Target, a pyridoxamine 5'-phosphate oxidase family protein from Haloglomus: MSIHEIRESGTSRMTEEELGQLLTDQGVGVLGLAEGGLPYLLPLSFGYDGEEALYFVYLLFGPESRKEDLTERADLGRFVVYDAAAVHDWRSASLVGRFETVADDEWDDLRAAMENAWHPDLFSSAEPMRGIEGYRFEIESWTAIQQSE
Starting binder, a nanobody: DVQLVESGGGLVQPGGSLRLSCAYSGSTSNIFLVDWYRQAPGKERELVAGILFAIFGKADSTNYADSVKGRFTISRDSAKNTVYLQMNSLKPEDTAVYYCNAKAGLSRYPYDYWGQGTQVTVSS

Predicted structure:
Amino acid sequence: MSIHEIRESGTSRMTEEELGQLLTDQGVGVLGLAEGGLPYLLPLSFGYDGEEALYFVYLLFGPESRKEDLTERADLGRFVVYDAAAVHDWRSASLVGRFETVADDEWDDLRAAMENAWHPDLFSSAEPMRGIEGYRFEIESWTAIQQSE
Amino acid sequence: DVQLVESGGGLVQPGGSLRLSCAYSGSTSNIFLVDWYRQAPGKERELVAGILFAIFGKADSTNYADSVKGRFTISRDSAKNTVYLQMNSLKPEDTAVYYCNAKAGLSRYPYDYWGQGTQVTVSS
């Protein structure tokens, strides 16, 4: 089924307000980062500030972290959020943005945005955690579609 | 500045129980992780259990080394600024100096603080 066939079956582009509602309702998405010809995909809890940014928290293990390295080198990242409630009742957004490390005085904003959305990965072995890092994801563009009948 | 004081170590028979305490004090508001490590004579220090504070969510997250799962339980009492390690079904292999470690400052390289250690000896 093409995108045109989907639109004729009650599919529409979302408004900015509808995007904001999706980002407020959901707390997990998938982060995509470029890594050669094969993208790196990371399921990730996120907070939304209600405006133009998402927040992420990384748990860091060992002296090196692939997600940390790729995020620090990224020009742009892509983040996908969706809600597939039923065959004719779904929302999907693809966001493009840039990362900024959360400074000490911005952690309260991150906590507020992450409220009820935080689902940290639990470590199940004796691997020590090195640290934790916060990122602000500044949304630069987006495409969002939905179906509700 | 953070200070850690371990207590509760001692001599116990195999199958017995001990409860270790790690009391933290000083500038404690940005502690986000407390771990228990142990070091037996002639061995490297190893992680035993960890508790990641619920600073972004509803509940603390815990993890355990495979050798202690089902026998040890880490918990905390935030009102008393104390993290506990309940050690049940103790074995001679659990004999070690036990250390608590706290990480403070939400950073990829937080400040690390260590206690002085408490001896646990399991022997018949």

Residue numbers ran sequentially along each chain, so the nanobody's numbers did not follow a standard antibody scheme. The structures and the binding outcomes were both computed from predicted interfaces, and nothing here has been measured.

The site on the target combined a greasy patch with charged surroundings. Strand residues V57, L59 and I132 lay close to helix residues W107, L110 and R111, while the acids E68, E72 and E133 offered negative charge. Loop residues such as L122, F123, P128 and M129 formed another side of the site.

In the starting model, the binder's F56, in CDR2, sat against V57, W107, L110, R111, W118 and I132 of the target. CDR3 ran alongside the target strand: S107 and R108 made backbone-to-backbone hydrogen bonds with I132, and the side chain of R108 formed salt bridges with E68, E72 and E133. CDR1 contributed F32, against I132, and L33, against M129.

Each variant below was built on the parent sequence, meaning the best design so far, and compared with it.

## K58S

The first mutation, K58S, replaced a CDR2 lysine with serine. Annotation: probably a neutral change, by prediction, and the parent sequence stayed as it was.

In the parent model, the binder's K58 only grazed the target's N116. S58 had no lasting contact at all. Shortening the side chain and removing its charge therefore cost little, presumably because K58 had been doing little. The binder's R108 also shifted, losing its salt bridge with E133 but still resting against that residue.

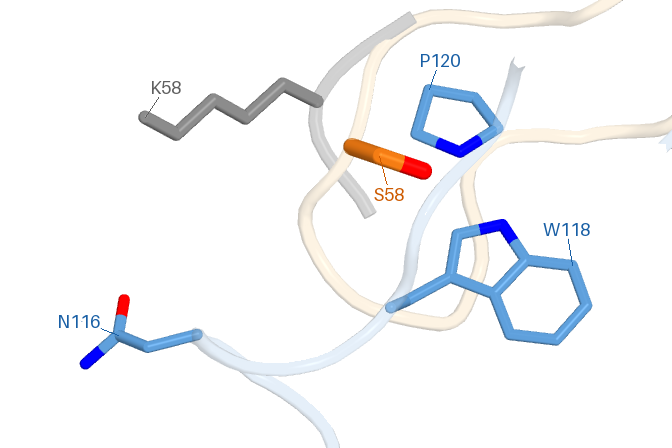
Close-up of K58S, with the old side chain in gray, the new one in orange and target residues N116, W118 and P120 in blue. Only one of the repeated predictions is pictured each time, with dashes for its possible hydrogen bonds; the text counts only contacts that most of the models share.

## K103R

K103R exchanged one positively charged CDR3 residue for another. For the binder in complex with the target, this variant was predicted to be an affinity-reducing change, and it was not carried forward.

K103 had rested against the target's R130. R103 gave up that contact, and its side chain made a hydrogen bond to the backbone of M129 instead. Elsewhere, L33 lost M129, and R108 lost both its salt bridge with E72 and its backbone pairing with I132. Since the charge was conserved, charge alone cannot account for the drop. The larger arginine may have fitted less well, but the contacts do not settle the point.

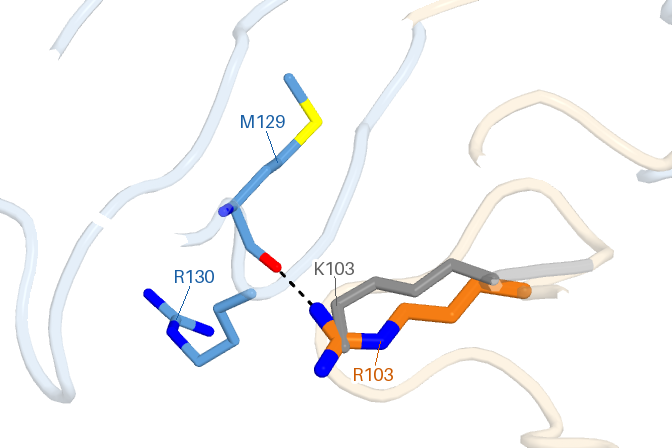
Close-up of K103R with target residues M129 and R130.

## F32I

F32I replaced an aromatic CDR1 residue with a smaller aliphatic one. Binding to the target after F32I was reduced, tentatively, according to the prediction, so F32 remained in the parent sequence.

Both side chains lay against the target's I132, so the mutation kept the main contact while giving up the aromatic ring. The likely reason for the drop is that isoleucine covered less of this greasy surface. R108 also lost its backbone pairing with I132 and its salt bridge with E133, while F56 gained contacts with H119, so the effect was not confined to position 32.

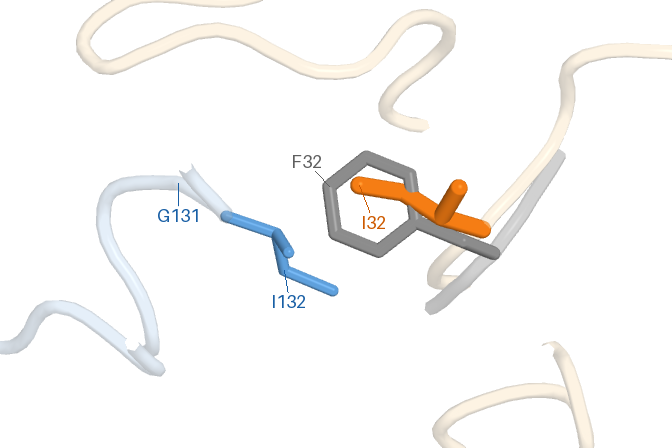
Close-up of F32I with target residues G131 and I132.

## S107F

S107F put a bulky aromatic ring in place of a small CDR3 side chain. The change was predicted to hurt binding, and the parent sequence was kept.

In the parent, S107 paired with the target's I132 through its backbone. F107 preserved that pairing and added contacts with W107 and I132. On paper this looks like a gain, but the neighboring L106 lost those same two residues, and R108 lost its backbone hydrogen bond to R130. The new ring probably took space that L106 had been using.

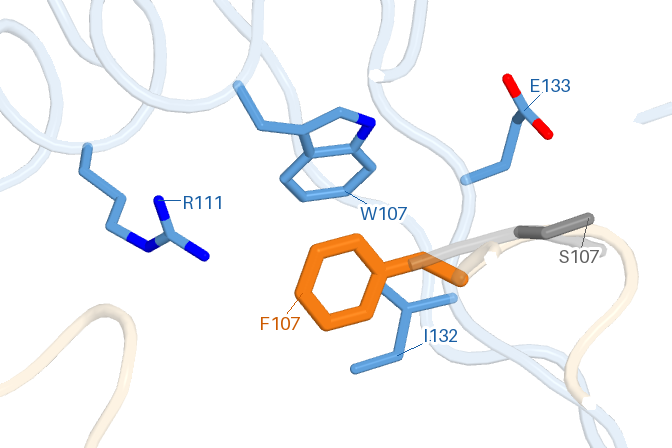
Close-up of S107F with target residues W107, R111, I132 and E133.

## L33T

L33T changed a greasy CDR1 residue to a smaller, more polar one. Annotation: probably a worse binder, by prediction, and the mutation was dropped.

L33 had sat against the target's M129, whereas T33 found no lasting partner. A polar, shorter side chain is a poor match for methionine, which probably explains part of the loss. Other contacts went too: N63 no longer bonded to the backbone of S125, and R108 lost its backbone pairing with I132 and its salt bridge with E133.

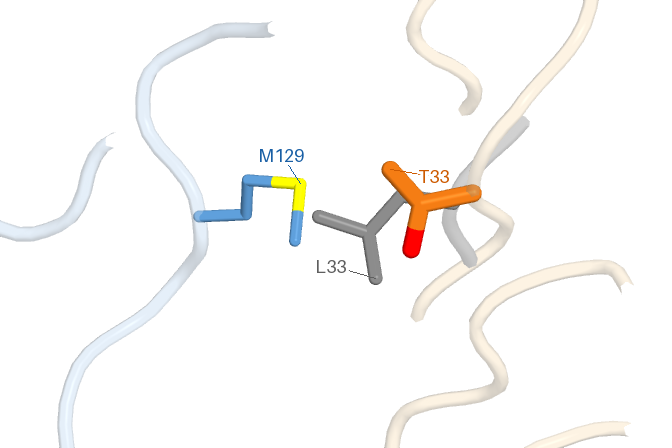
Close-up of L33T with target residue M129.

## R108D

R108D reversed the charge of a CDR3 residue at the heart of the interface. For the binder in complex with the target, it was predicted to be a strongly affinity-reducing change, far below the parent sequence, which was retained.

R108 had formed salt bridges with the target's E68, E72 and E133, along with backbone hydrogen bonds to R130 and I132. For D108, the modelling gave no placement reliable enough to read contacts from. The simplest inference is electrostatic: an aspartate facing this cluster of glutamates would be repelled where arginine had been attracted.

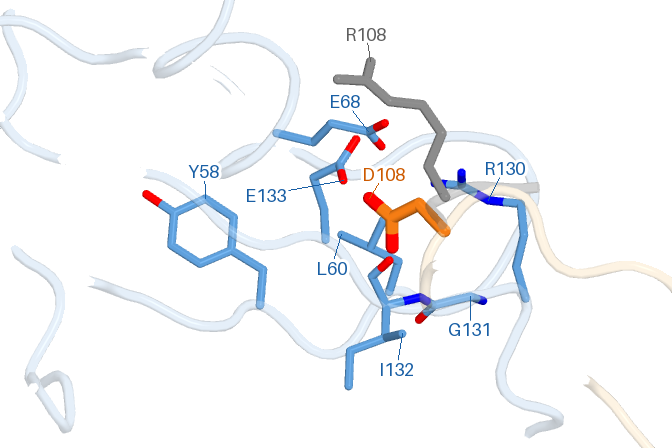
Close-up of R108D, laid onto the earlier design's pose, with target residues Y58, L60, E68, R130, G131, I132 and E133.

## L106Y

L106Y replaced a CDR3 leucine with tyrosine, which is larger, aromatic and able to form hydrogen bonds. Binding to the target after L106Y was improved, tentatively, according to the prediction, and the mutation was carried forward into a new parent sequence.

L106 had rested on the target's W107 and I132. Y106 kept W107, reached D104, and made a side-chain hydrogen bond to R111 and a backbone hydrogen bond to D104. The binder's N30 also gained a hydrogen bond to D104. R108 lost its backbone pairing with I132 and its salt bridge with E133, yet the overall prediction still rose. An aromatic side chain with a polar end probably suited this mix of tryptophan and charged residues.

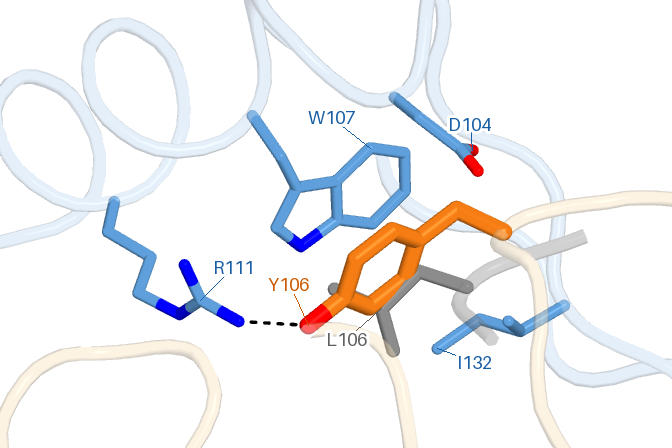
Close-up of L106Y with target residues D104, W107, R111 and I132.

## F32A

F32A, tested on the Y106 parent, cut the CDR1 phenylalanine back to a small stub. The change was predicted to hurt binding, and F32 was kept.

F32 now lay against both G131 and I132 of the target, while A32 only brushed I132. Losing most of the side chain's greasy surface is the probable cause. Y109 gained a hydrogen bond to the backbone of P63, which evidently did not make up the difference in the prediction.

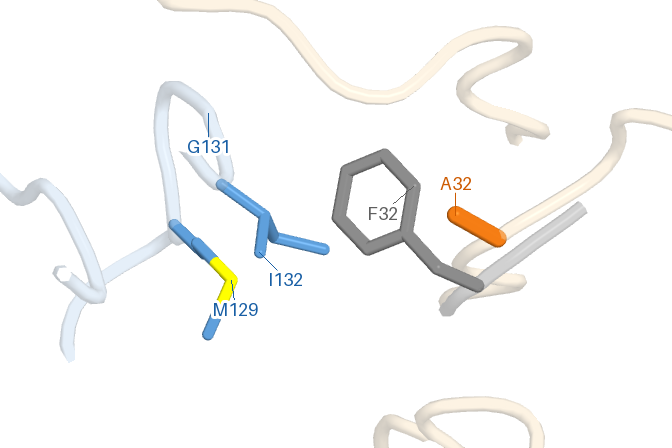
Close-up of F32A with target residues M129, G131 and I132.

## D35M

D35M replaced a charged CDR1 residue with a long, greasy one. Annotation: probably a worse binder, by prediction, and the parent sequence was unchanged.

D35 had no lasting contact with the target, and M35 only skimmed P128. Meanwhile, the binder's L52 lost its contact with L59. That loss may have contributed, but the contacts do not fully explain the result.

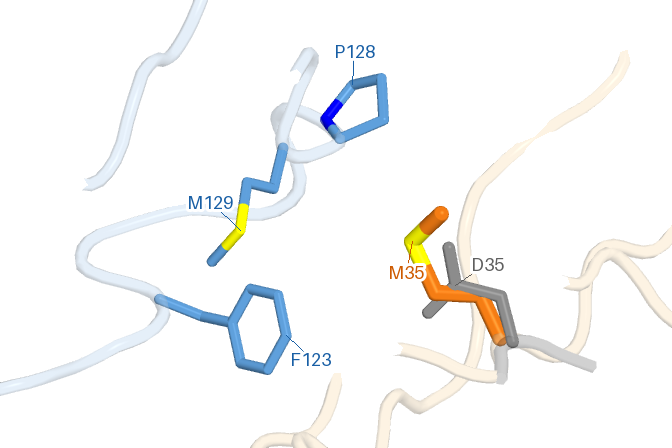
Close-up of D35M with target residues F123, P128 and M129.

## G57T

G57T gave a side chain to a CDR2 position that had none. For the binder in complex with the target, this variant was predicted to be an affinity-enhancing change, and T57 joined Y106 in the new parent sequence.

G57 had only grazed the target's E115, while T57 rested against H119. F56 also made contact with I132. The side-chain hydrogen bond from Y106 to R111 disappeared, so the gain did not depend on that bond. Threonine's modest size probably let it fill space that glycine had left open.

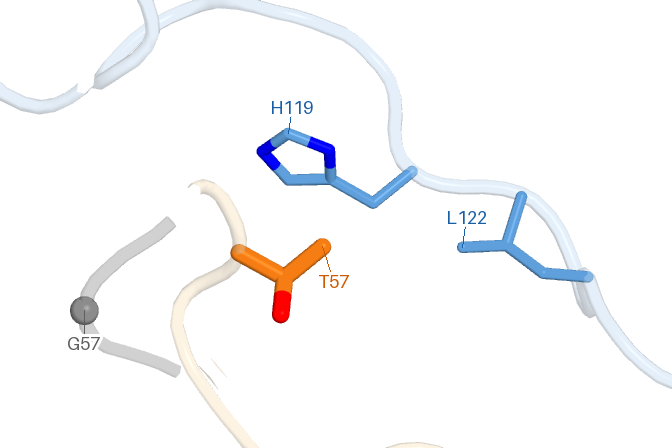
Close-up of G57T, with the old binder laid onto the new pose, showing target residues H119 and L122.

## S107T

S107T was a gentler change at the CDR3 position where phenylalanine had been tried. Binding to the target after S107T was unchanged, tentatively, according to the prediction, and S107 stayed.

Serine and threonine both paired with the target's I132 through the backbone, and no other contact changed. Threonine is only slightly larger than serine and similarly polar, so it was probably tolerated where the bulk of phenylalanine was not.

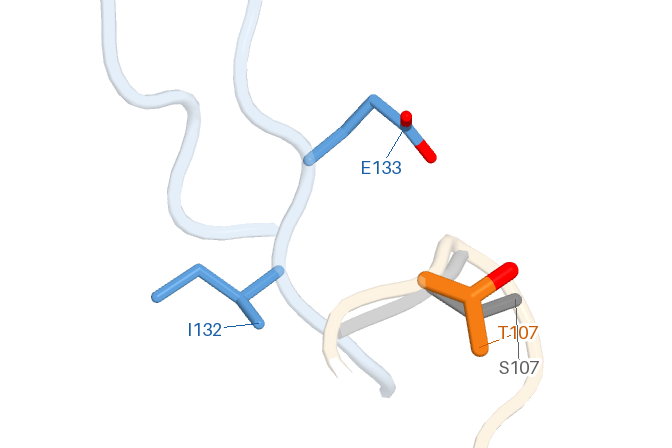
Close-up of S107T with target residues I132 and E133.

## Y106L

Y106L restored the original leucine in CDR3, now alongside T57. The change was predicted to hurt binding badly, and Y106 was kept.

Y106 had contacted D104, W107 and I132 of the target and made a backbone hydrogen bond to D104. L106 held on to W107 alone. The N30 hydrogen bond to D104 vanished as well, as did the backbone hydrogen bond from R108 to E133. Leucine could still offer a greasy surface, but not tyrosine's aromatic ring or polar end, which probably mattered here.

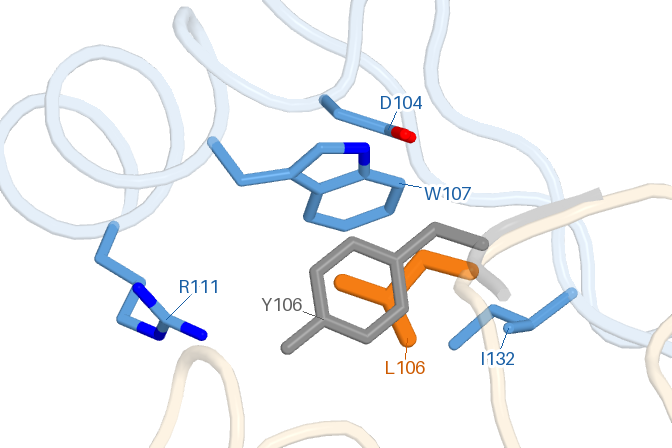
Close-up of Y106L with target residues D104, W107, R111 and I132.

## K58S on the newer parent

K58S was then repeated in the presence of Y106 and T57. Annotation: probably a neutral change, by prediction, and K58 remained.

K58 had only light contact with the target's E115 and H119, and S58 had only light contact with R111. T57 gained a backbone hydrogen bond to R111, without a clear effect on the prediction. The side chain at position 58 still appeared to carry little of the interface.

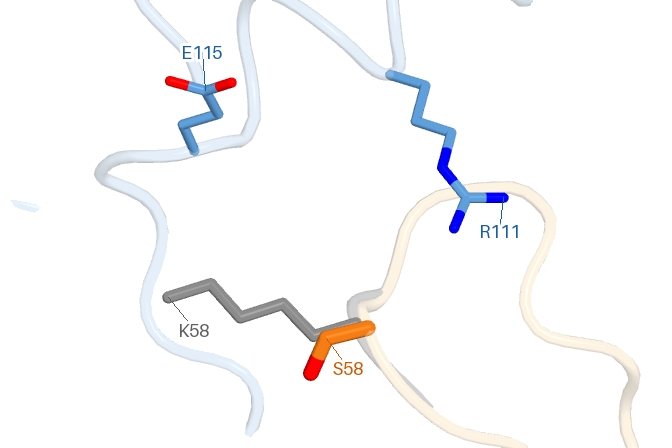
Close-up of K58S on the newer parent, with target residues R111 and E115.

## Y106E

Y106E replaced the CDR3 tyrosine with a negatively charged residue. For the binder in complex with the target, it was predicted to be a strongly affinity-reducing change, and the parent sequence was retained.

E106 still touched W107 and I132 and formed a salt bridge with the target's R111. R108 even gained a salt bridge with E72 and a backbone pairing with I132. However, contact with D104 was lost, including the hydrogen bond from N30. A negative charge near D104 was probably unfavorable, and the aromatic ring was gone.

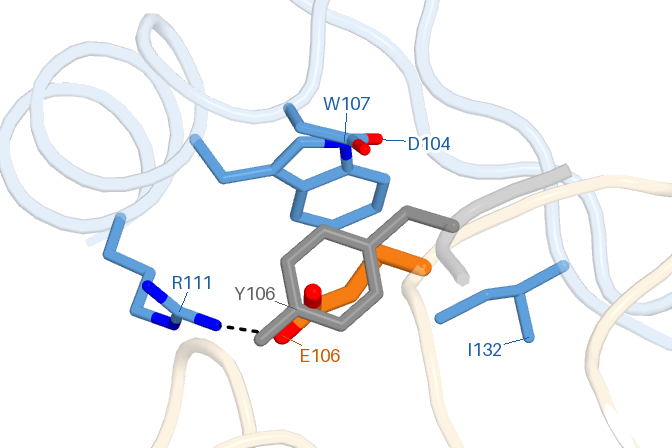
Close-up of Y106E with target residues D104, W107, R111 and I132.

## L52P

L52P replaced a CDR2 leucine with proline. Binding to the target after L52P was strongly reduced, tentatively, according to the prediction, and L52 was kept.

L52 had rested against L59, F123 and M129 of the target. P52 kept F123 and picked up L122, but lost the other two. The disturbance spread: T57 lost H119, N63 lost the backbone of S125, and K103 lost R130. Proline's smaller side chain probably covered the greasy pocket less well, though the wider losses prevent a single explanation.

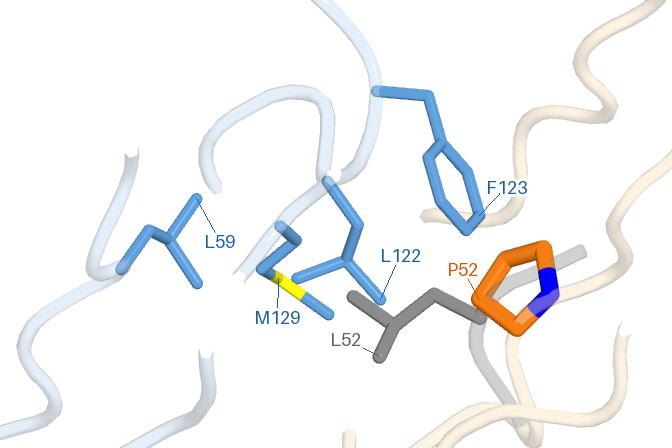
Close-up of L52P with target residues L59, L122, F123 and M129.

## Y106V

Y106V put a small aliphatic residue at the same CDR3 position. The change was predicted to hurt binding badly, and it was not carried forward.

V106 kept the backbone hydrogen bond to the target's D104 and touched W107, L110 and E133. It lost side-chain contact with D104 and I132, and N30 again lost its hydrogen bond to D104. The surviving backbone bond was evidently not enough, which points to the tyrosine side chain itself as the probable source of the advantage.

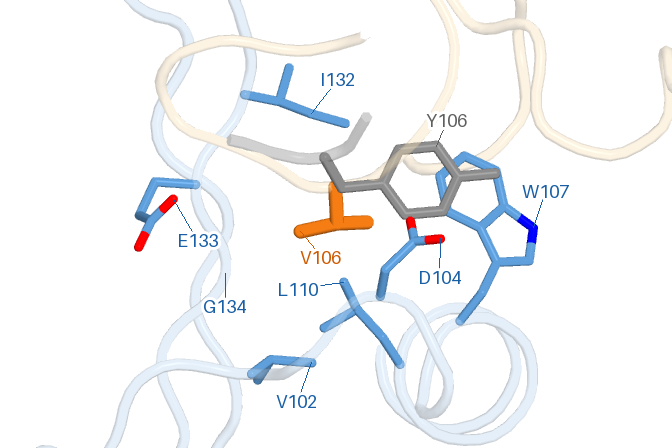
Close-up of Y106V with target residues V102, D104, W107, L110, I132, E133 and G134.

## The best design and its lessons

The overall best design carried L106Y and G57T, and was predicted to bind far better than the starting sequence.

Final binder: DVQLVESGGGLVQPGGSLRLSCAYSGSTSNIFLVDWYRQAPGKERELVAGILFAIFTKADSTNYADSVKGRFTISRDSAKNTVYLQMNSLKPEDTAVYYCNAKAGYSRYPYDYWGQGTQVTVSS

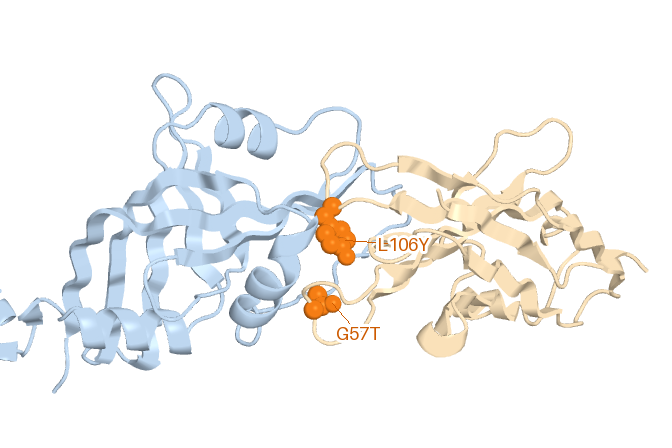
The whole final complex, with the target in pale blue, the binder in pale orange and the side chains that differ from the start shown as orange spheres.

The predictions favor a binder that puts tyrosine at position 106, beside the target's D104 and W107. Leucine, valine and glutamate all fared far worse there in the later parent, so neither grease nor a salt bridge to R111 was a substitute. Position 108 appears to need positive charge facing E68 and its neighboring acids; aspartate, the only alternative tried, was strongly disfavored.

Around this core, the predictions favor greasy side chains that fill the site: phenylalanine at 32 rather than isoleucine or alanine, and leucine at 33 and 52. Contacts elsewhere shifted in several of these variants, so the exact share owed to each side chain remains uncertain. Position 107 seems to want something small, with serine and threonine about equal and phenylalanine worse. At 57, threonine was preferred to glycine, probably for its contact with H119.

Lysine was preferred to arginine at 103, and aspartate to methionine at 35, though the reasons are less clear. Position 58 tolerated serine in both settings, which makes it a reasonable place to adjust other properties. What to avoid, on these predictions, is negative charge near the target's acids, bulk at 107, and trimming the greasy residues that cover the loops and strand.